# Fitting an antibody to a transposase helix-turn-helix surface

The patch covered by this antibody Fv was mostly helical, with leucine, isoleucine and aromatic side chains lying among charged ones. It belonged to a transposase helix-turn-helix domain-containing protein.

Target sequence: MRSIPEQRIAEFQEQDYQLYFGISKLEFDRMLKALHEAYRQEHKRKTRFTKISMMDILILTLIYRYEYRTMESIAKEYEVSLDTIADNIHWVERTLLNADILQTSVTCVYKTN

Starting antibody: VH: QVQLQESGPGLVKPSETLSLTCTVSGFSGGNNLLHWVRQAPGKGLEWLGVINSRGATSYNTPFTSRLTISVDTSKNQFSLKLSSVTAADTAVYYCARTDGNGNYHWGQGTLVTVSS VL: EIVLTQSPDFQSVTPKEKVTITCRASQSVGKSFHWYQQKPDQSPKLLIKHADELLSGIPSRFSGSGSGTDFTLTINSLEAEDAATYYCQQDLLGTLTFGQGTKLEIK

The two are predicted to dock like this:
């Protein structure tokens, strides 16, 4: 079943990525690819994958960091526990750092080049 | 306490540009979203678009060719321009600000009439 | 695009009775869903956020429930001052859609 944010993001234009995530679509796709690669190597994360898709985990991490939304608000939106949201956000941040996508002077990958 | 005030001309001629300003006073910390919503007389609420404090926008599909939303952060002012108006654009126009956590603060609204 | 459909469009109700208004979303919105009250010549007033969180200052006779696609606003003992138009709203990923409204009148 397609997740709620995946249905919405299918309609996104480049400007929507800037508005909601503060990054380009190209950068979003690079992050998503890195998360899929890391998950494939770990494959012990099946439980999280079955409840929240990899795309959803990226989206909620970006709205948390860019929009300064609380984890509680995100948990209500995704109808999952607060601990689940926190674990997924931390996994994404760690994964992107390890893949050298979160480089140098940014805590979020978007820079106005 | 956050307060929003819409201002602009109450009468606009057909084919001209409707121009409104929303002034936000009080606390406005964080990366909040400012929406424009309108309500034609006797009708429901219609979302027009949204802007963040950095100037990035998204517009409701029917308005993408006619609508411009902008921000002047030095004045805490948000602007709406709707070009090529017709009588169908007669409505009360609202600005509304959200903290992204379900809280919305609305202005009082301003009626704009499109008439010769 | 997420369409919200409210039911009923209009209801005339005796004071002290229970009122139920429903809203259905064309796609799941989780709990990114809110209820508003609007009286004539006033801006919309937020009653309930995240489907079931009653805002401060809103009487306890109001309640909300639901998640995903099916949502309900309940007024357990209608007061005369509750005569108004009620709107549902979704804000999943920051874009807004409103239901068409439900007008409540007092008999």
């Amino acid at each position: 079943m397609r997740s709620i944010p995946e249905q919405r993001i299918a309609e996104f234009q480049e400007q929507d990525y800037q508005l909601y995530f503060g990054i380009s679509k190209l950068e979003f796709d690079r992050m998503l690819k890195a998360l899929h690669e890391a998950y494939r190597q770990e494959h012990k994360r099946k439980t999280r994958f079955t409840k929240i898709s990899m795309m959803d985990i990226l989206i909620l991490t970006l709205i948390y960091r860019y929009e300064y939304r609380t984890m509680e608000s995100i948990a209500k939106e995704y109808e999952v526990s607060l601990d689940t949201i926190a674990d997924n956000i931390h996994w994404v941040e760690r994964t992107l750092l390890n893949a050298d996508i979160l480089q140098t002077s940014v805590t979020c990958v978007y820079k106005t080049n | 306490q956050v307060q929003l005030q819409e201002s602009g001309p109450g009468l606009v001629k057909p084919s001209e540009t409707l121009s409104l300003t929303c002034t936000v006073s009080g606390f406005s910390g964080g990366n909040n979203l400012l929406h424009w919503v309108r309500q034609a007389p006797g009708k429901g609420l219609e979302w027009l678009g949204v802007i963040n404090s950095r100037g990035a926008t998204s517009y409701n599909t029917p308005f993408t060719s006619r609508l411009t939303i902008s921000v002047d952060t030095s004045k805490n002012q948000f602007s709406l321009k709707l070009s090529s108006v017709t009588a169908a654009d007669t409505a009360v126009y609202y600005c509304a600000r959200t903290d992204g956590n379900g809280n919305y603060h609305w202005g009082q609204g301003t009626l704009v009439t499109v008439s010769s | 695009e997420i369409v919200l459909t409210q039911s009923p469009d209009f209801q005339s109700v005796t004071p002290k009775e229970k009122v139920t208004i429903t809203c259905r979303a064309s796609q799941s919105v989780g709990k990114s869903f809110h209820w508003y009250q609007q009286k004539p010549d006033q801006s919309p007033k937020l009653l309930i956020k995240h489907a079931d969180e009653l805002l401060s200052g809103i009487p306890s006779r109001f309640s909300g429930s639901g998640s995903g696609t099916d949502f309900t606003l309940t007024i357990n003992s209608l007061e005369a001052e509750d005569a108004a138009t009620y709107y549902c709203q979704q804000d999943l990923l920051g874009t807004l859609t409103f239901g068409q409204g439900t007008k409540l009148e007092i008999k």

All structures and binding outcomes here were computed, and none came from an assay. Antibody residues carry the prefix HC or LC, for heavy or light chain, and are numbered sequentially along each chain. Residues without a prefix belong to the target.

## The CDR3 loops

The first mutant paired LC Leu92His with LC Thr95Ser, both in CDR-L3. LC Leu92 had rested against Ile4, Arg8 and Glu77, while LC Thr95 had hydrogen-bonded to Arg8 and touched Tyr20. Bearing these replacements, the antibody was predicted to bind more strongly.

The histidine lay against Ile4, Glu77 and Tyr78, its backbone bonding to Arg8, and LC Ser32 gained contact with Glu77. The new LC Ser95 only grazed Arg8 and Tyr20. The loop may have settled more comfortably, though neither replacement could be credited alone. Both were carried forward.

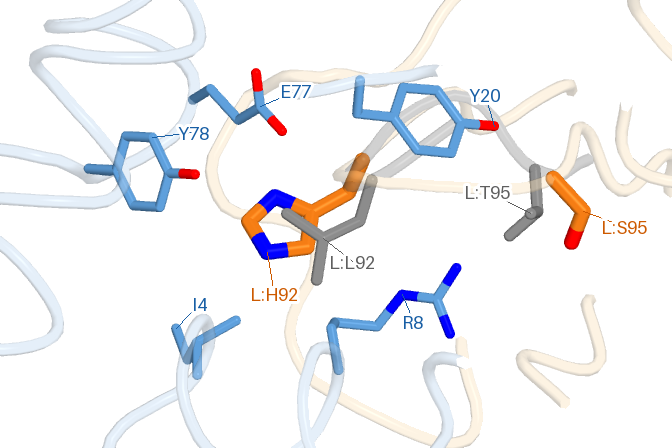
LC Leu92His and LC Thr95Ser, with old side chains in gray, new ones in orange, and target Ile4, Arg8, Tyr20, Glu77 and Tyr78 in blue. Only one of the repeated predictions is pictured each time, with dashes for its possible hydrogen bonds; a bond that most other predictions lack is treated as absent in the text.

Next, HC Asn101Asp changed a CDR-H3 residue touching Ser73, while LC His92Leu removed the histidine beside Ile4, Glu77 and Tyr78. For this pair, predicted binding got worse.

The aspartate hydrogen-bonded to Ser73, but the leucine made only faint contacts and LC Ser32 lost Glu77. An added negative charge near the target's glutamates may have been costly, although the two effects were not separated.

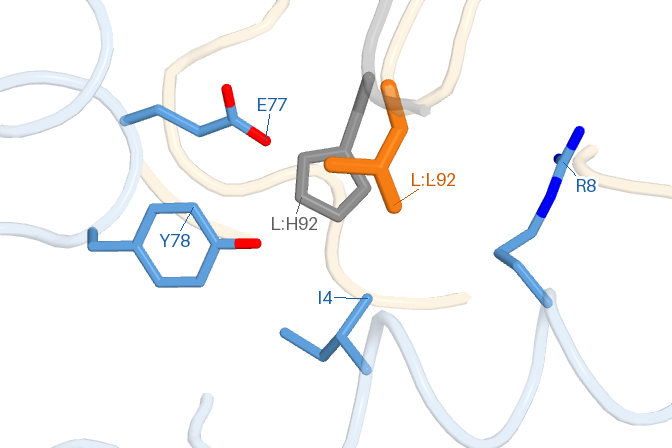
LC His92Leu beside target Ile4, Arg8, Glu77 and Tyr78.

## Around Leu19, Tyr20 and Ser73

In CDR-H2, HC Val50Asp and HC Ala56Gly replaced two small nonpolar residues that touched Leu19, the alanine also reaching Gln18. Computationally, this mutant bound unfavorably compared with the best design so far.

The aspartate found no lasting partner, and the glycine only brushed Leu19 and Tyr20. The antibody moved on the target, forming new hydrogen bonds but losing the one from HC Ser58 to Asp16. Leu19 probably preferred its original nonpolar cover.

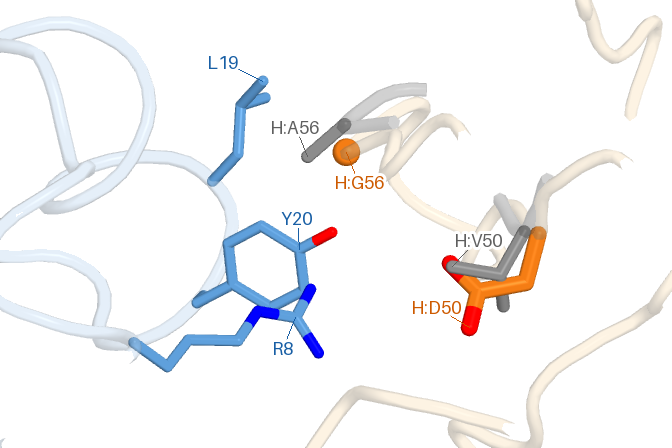
HC Val50Asp and HC Ala56Gly near target Arg8, Leu19 and Tyr20, with the earlier antibody laid onto the new pose.

Another mutant combined HC Asn31Arg with HC Asn101Pro. HC Asn31, in CDR-H1, had bonded to the backbone of Tyr66 and touched Tyr66 and Tyr68; HC Asn101 had touched Ser73. According to the prediction, it bound far worse than the best design so far.

The antibody could not be placed reliably, leaving no new contacts to interpret. Either arginine's bulk or proline's rigidity could have been responsible.

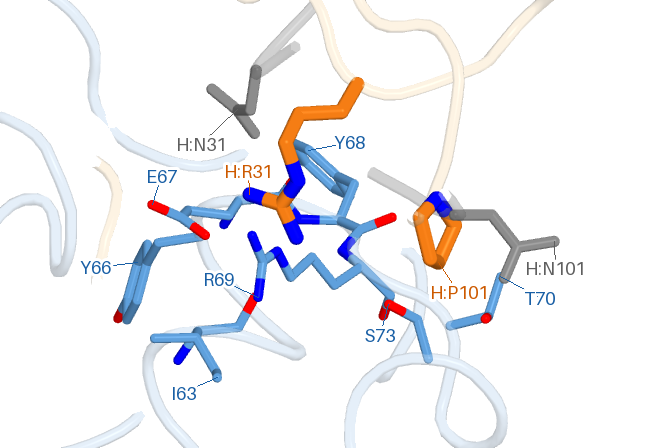
HC Asn31Arg and HC Asn101Pro laid onto the earlier design's pose, near target Tyr66, Tyr68 and Ser73.

HC Asn101Pro was also tried with LC His92Leu, altering both the Ser73 contact and the one with Ile4, Glu77 and Tyr78. This combination was predicted to weaken binding greatly.

Again, no trustworthy arrangement emerged. Suspicion fell on the shared proline, though neither pairing isolated it.

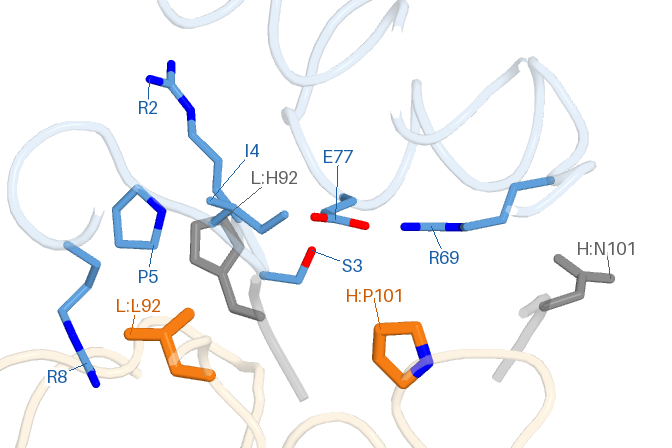
LC His92Leu and HC Asn101Pro, with target residues including Ile4, Arg8, Arg69 and Glu77.

LC Gly94Phe added a ring to a CDR-L3 residue whose backbone had hydrogen-bonded to Tyr20. With this replacement, the antibody was expected to bind less strongly.

The phenylalanine leaned on Tyr20, but that hydrogen bond disappeared, as did the one from the LC Leu93 backbone to Arg8. New heavy-chain contacts with Tyr66 and Tyr68 did not compensate. Glycine likely allowed a loop shape that aimed both backbone groups at the target.

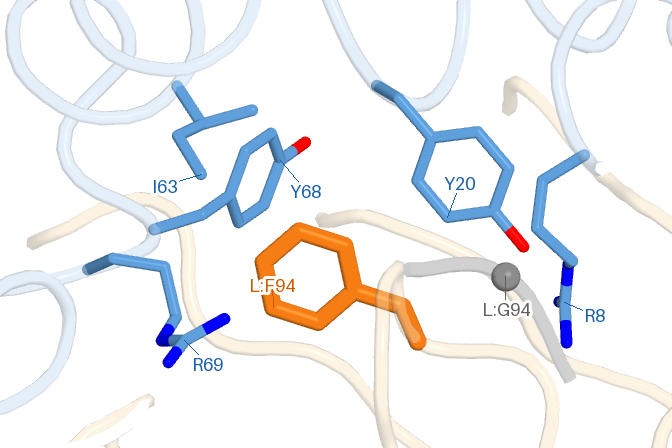
LC Gly94Phe among target Arg8, Tyr20, Ile63, Tyr68 and Arg69.

HC Asn52Phe changed a CDR-H2 residue that both touched Leu19 and hydrogen-bonded to its backbone. Here, modelled binding got much worse.

The complex was too uncertain to read. Phenylalanine cannot reproduce an amide's hydrogen bonds, however, so losing that anchor was a plausible cause.

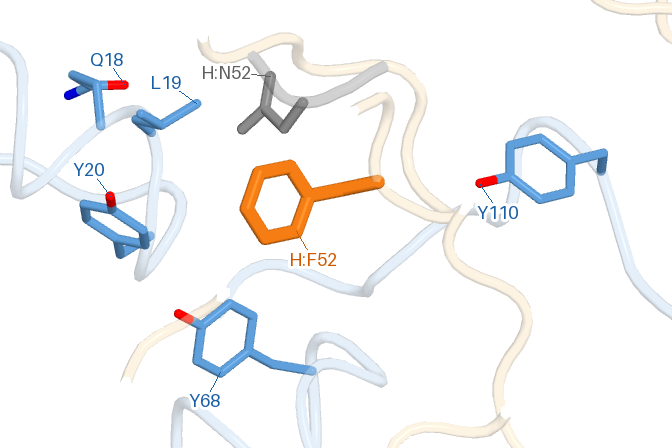
HC Asn52Phe with target Gln18, Leu19, Tyr20, Tyr68 and Tyr110.

HC Asn101Pro then appeared alone, replacing the asparagine beside Ser73. In the computation, it compared very unfavorably with the best design so far.

There was no dependable placement, and this time the proline alone accounted for it. Proline restricts the backbone and removes its NH group, which may have distorted CDR-H3.

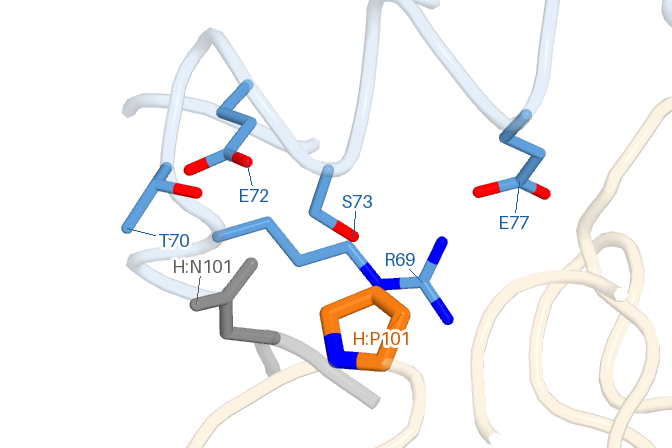
HC Asn101Pro laid onto the earlier design's pose, near target Arg69, Thr70, Glu72, Ser73 and Glu77.

## The Glu77 region and the Leu19 backbone

LC Gly30Leu put a side chain on a CDR-L1 residue that had only skimmed Glu77 and Glu79. The prediction had this mutant binding better than the best design so far.

The leucine settled against Glu77 and Tyr78. LC Lys31 gained a salt bridge with Glu79, LC His50 a hydrogen bond to Ser73, and HC Gly100 a backbone bond with Thr70, although HC Ser58 let go of Asp16. Filling space beside the tyrosine probably steadied this side of the interface. The replacement was kept.

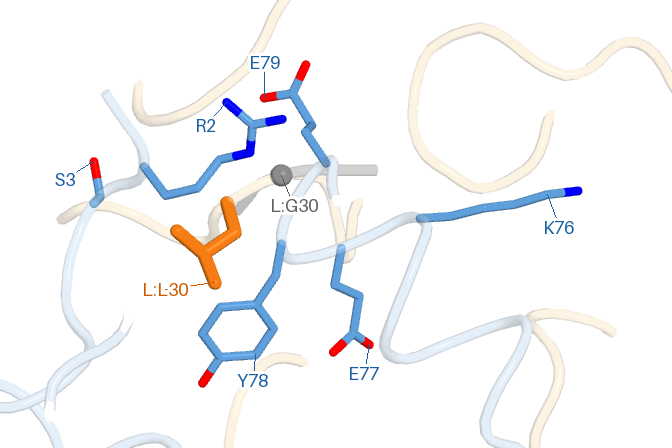
LC Gly30Leu beside target Lys76, Glu77, Tyr78 and Glu79.

HC Asn52Leu replaced the asparagine that now bonded to Tyr66 as well as the Leu19 backbone. In the computational screen, it was predicted to weaken binding sharply.

The leucine scarcely reached Tyr66 and made no contact with Leu19. Since leucine is close to asparagine in size, the missing polar group seemed a likelier cause than bulk.

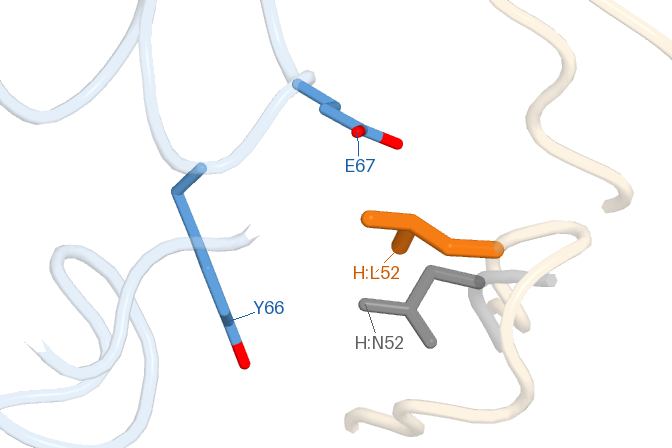
HC Asn52Leu near target Tyr66 and Glu67, with the earlier antibody laid onto the new pose.

HC Thr98Arg lengthened a CDR-H3 residue that had no consistent contact with the target. Bearing this replacement, the antibody was computed to bind more strongly.

The arginine formed a salt bridge with Glu77, hydrogen-bonded to Ser73 and lay along Arg69. Those contacts apparently outweighed the cost of bringing two positive charges together. LC Ser28 also met Ile4 and LC His92 leaned on Arg8, while LC Leu30 lost Glu77. This became the best design so far.

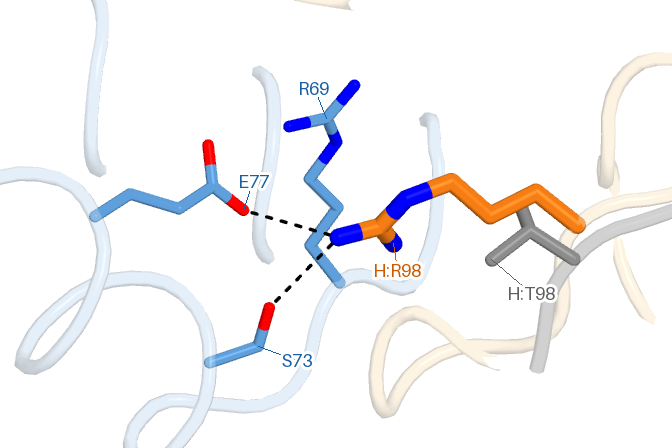
HC Thr98Arg with target Arg69, Ser73 and Glu77.

The next mutant joined HC Asn52Phe to LC Asp91Trp. The asparagine had been bonding to the backbones of Gln18 and Leu19, and the aspartate's backbone, in CDR-L3, to Arg69. When it came to this pair, predicted binding got far worse.

The phenylalanine touched Leu19 without either bond, and the tryptophan found no stable partner. HC Leu33 and HC Val50 lost their contacts too. The result fitted a need for the amide at HC position 52, though the tryptophan may have contributed.

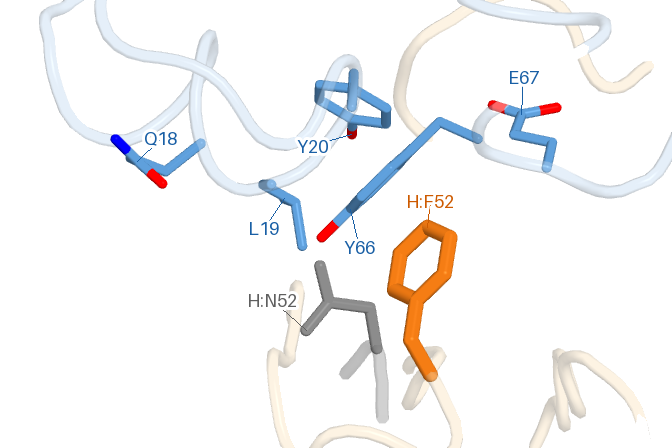
HC Asn52Phe among target Gln18, Leu19, Tyr20, Tyr66 and Glu67.

## CDR-L3 and the Arg8 helix

LC Lys31Glu came with LC Leu93Trp. The lysine had formed a salt bridge with Glu79 and a backbone bond with Glu77, while the leucine had nestled against Arg8, Phe12 and Ile59. Computationally, the mutant bound much less favorably than the best design so far.

The tryptophan additionally reached Phe21 and Ile63 but lost the backbone bond to Arg8. The glutamate paired with Lys76 yet sat near Glu79, and both HC Arg98 and LC His50 lost their bonds to Ser73. Charge repulsion, crowding or both may have outweighed the wider hydrophobic contact.

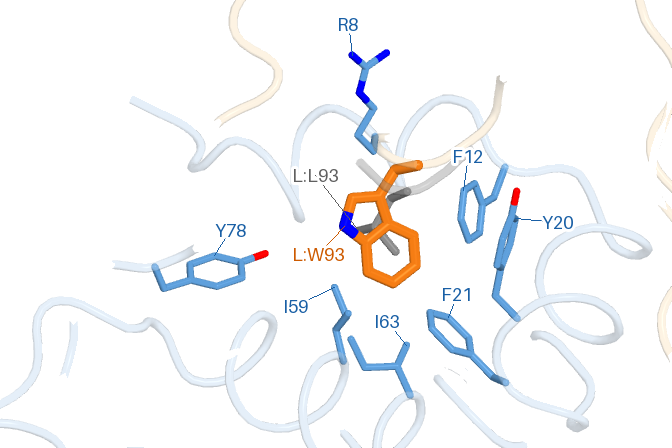
LC Leu93Trp among target Arg8, Phe12, Phe21, Ile59 and Ile63.

HC Leu33Val and LC His92Trp altered a CDR-H1 leucine touching Tyr20 and Glu67 and the histidine now against Ile4 and Arg8. According to the prediction, this mutant bound worse than the best design so far.

The shorter valine fell out of contact, and the tryptophan met Pro5 and Tyr78 without the backbone bond to Arg8. HC Arg98 also lost its bond to Ser73. Too little reach at one site or too much bulk at the other could explain it.

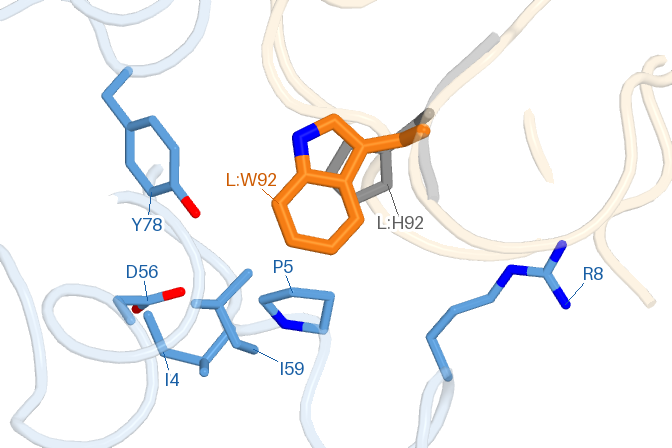
LC His92Trp near target Ile4, Pro5, Arg8 and Tyr78.

LC His92Leu was then made alone, replacing the same neighbor of Ile4 and Arg8. It was predicted to leave binding about unchanged.

The leucine still touched Arg8 and kept the backbone bond. LC Leu30 picked up Arg2 as LC Ser28 lost Ile4. In this background, the backbone bond seemed to matter more than the choice between these side chains. The histidine stayed.

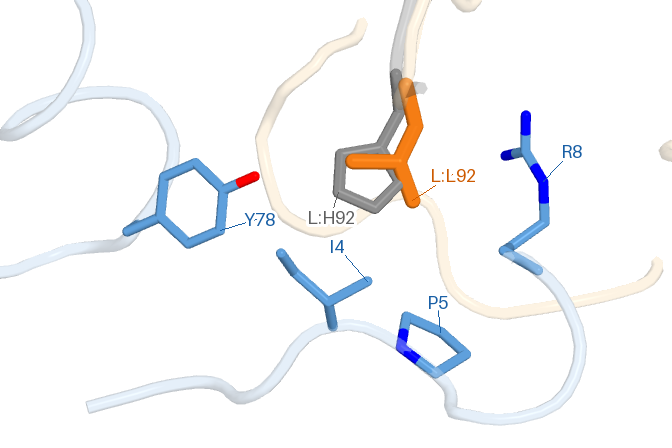
LC His92Leu beside target Ile4, Pro5, Arg8 and Tyr78.

## CDR-H2 between Leu19 and Tyr66

HC Asn52Tyr was paired with HC Arg54Ile. The asparagine had held the Gln18 and Leu19 backbones, whereas the arginine had only glancing contact with Gly22 and Tyr66. Bearing both replacements, the antibody was predicted to bind less strongly.

It took up a different position, with the tyrosine against Tyr66 and Glu67 and the isoleucine just brushing Tyr68 and Tyr110. HC Leu33 and HC Val50 disengaged, while LC Leu93 gained Tyr20 and Ile63. Losing the asparagine's bonds was again a likely cause, though not isolated here.

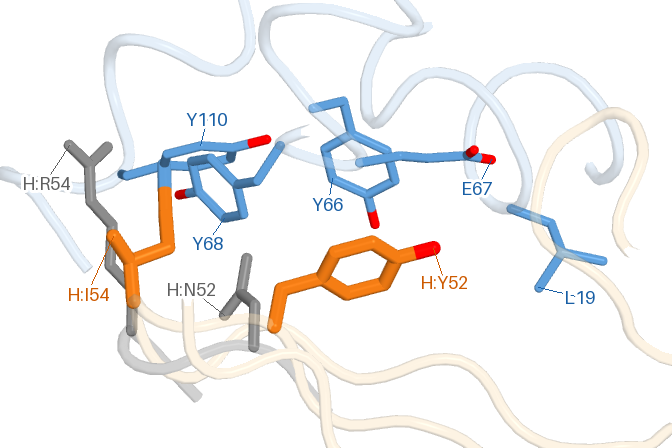
HC Asn52Tyr and HC Arg54Ile near target Leu19, Tyr66, Glu67, Tyr68 and Tyr110, with the earlier antibody laid onto the new pose.

## The whole interface

The best design overall carried LC Leu92His, LC Thr95Ser, LC Gly30Leu and HC Thr98Arg. It was predicted to bind far better than the starting antibody, with a confidently modelled interface.

Final antibody: VH: QVQLQESGPGLVKPSETLSLTCTVSGFSGGNNLLHWVRQAPGKGLEWLGVINSRGATSYNTPFTSRLTISVDTSKNQFSLKLSSVTAADTAVYYCARRDGNGNYHWGQGTLVTVSS VL: EIVLTQSPDFQSVTPKEKVTITCRASQSVLKSFHWYQQKPDQSPKLLIKHADELLSGIPSRFSGSGSGTDFTLTINSLEAEDAATYYCQQDHLGSLTFGQGTKLEIK

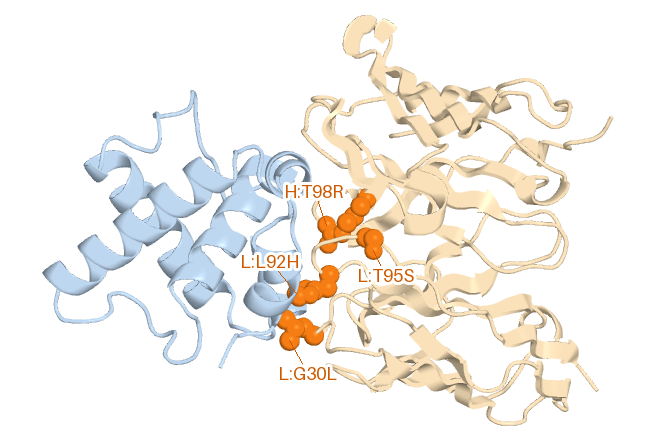
The final complex, with the target in pale blue, the antibody in pale orange and side chains that differ from the start as orange spheres.

Along the stretch from Ser73 to Glu79, the predictions favored reach and complementary charge: arginine at HC 98 for Glu77 and Ser73, lysine at LC 31 for Glu79, and leucine at LC 30 against Tyr78. The favored designs also retained modest nonpolar side chains at HC 33, HC 50 and HC 56 around Leu19 and Tyr20, and at LC 93 against Phe12 and Ile59. Those four positions, like LC 31, were only changed in pairs.

Elsewhere, the predictions favored preserving hydrogen bonds that involved backbone atoms, with asparagine at HC 52 facing Gln18 and Leu19, glycine at LC 94 facing Tyr20, and histidine or leucine at LC 92 beside Arg8. They disfavored proline at HC 101, hydrophobic or aromatic replacements at HC 52, and every mutant that added an acidic side chain or put phenylalanine or tryptophan into CDR-L3.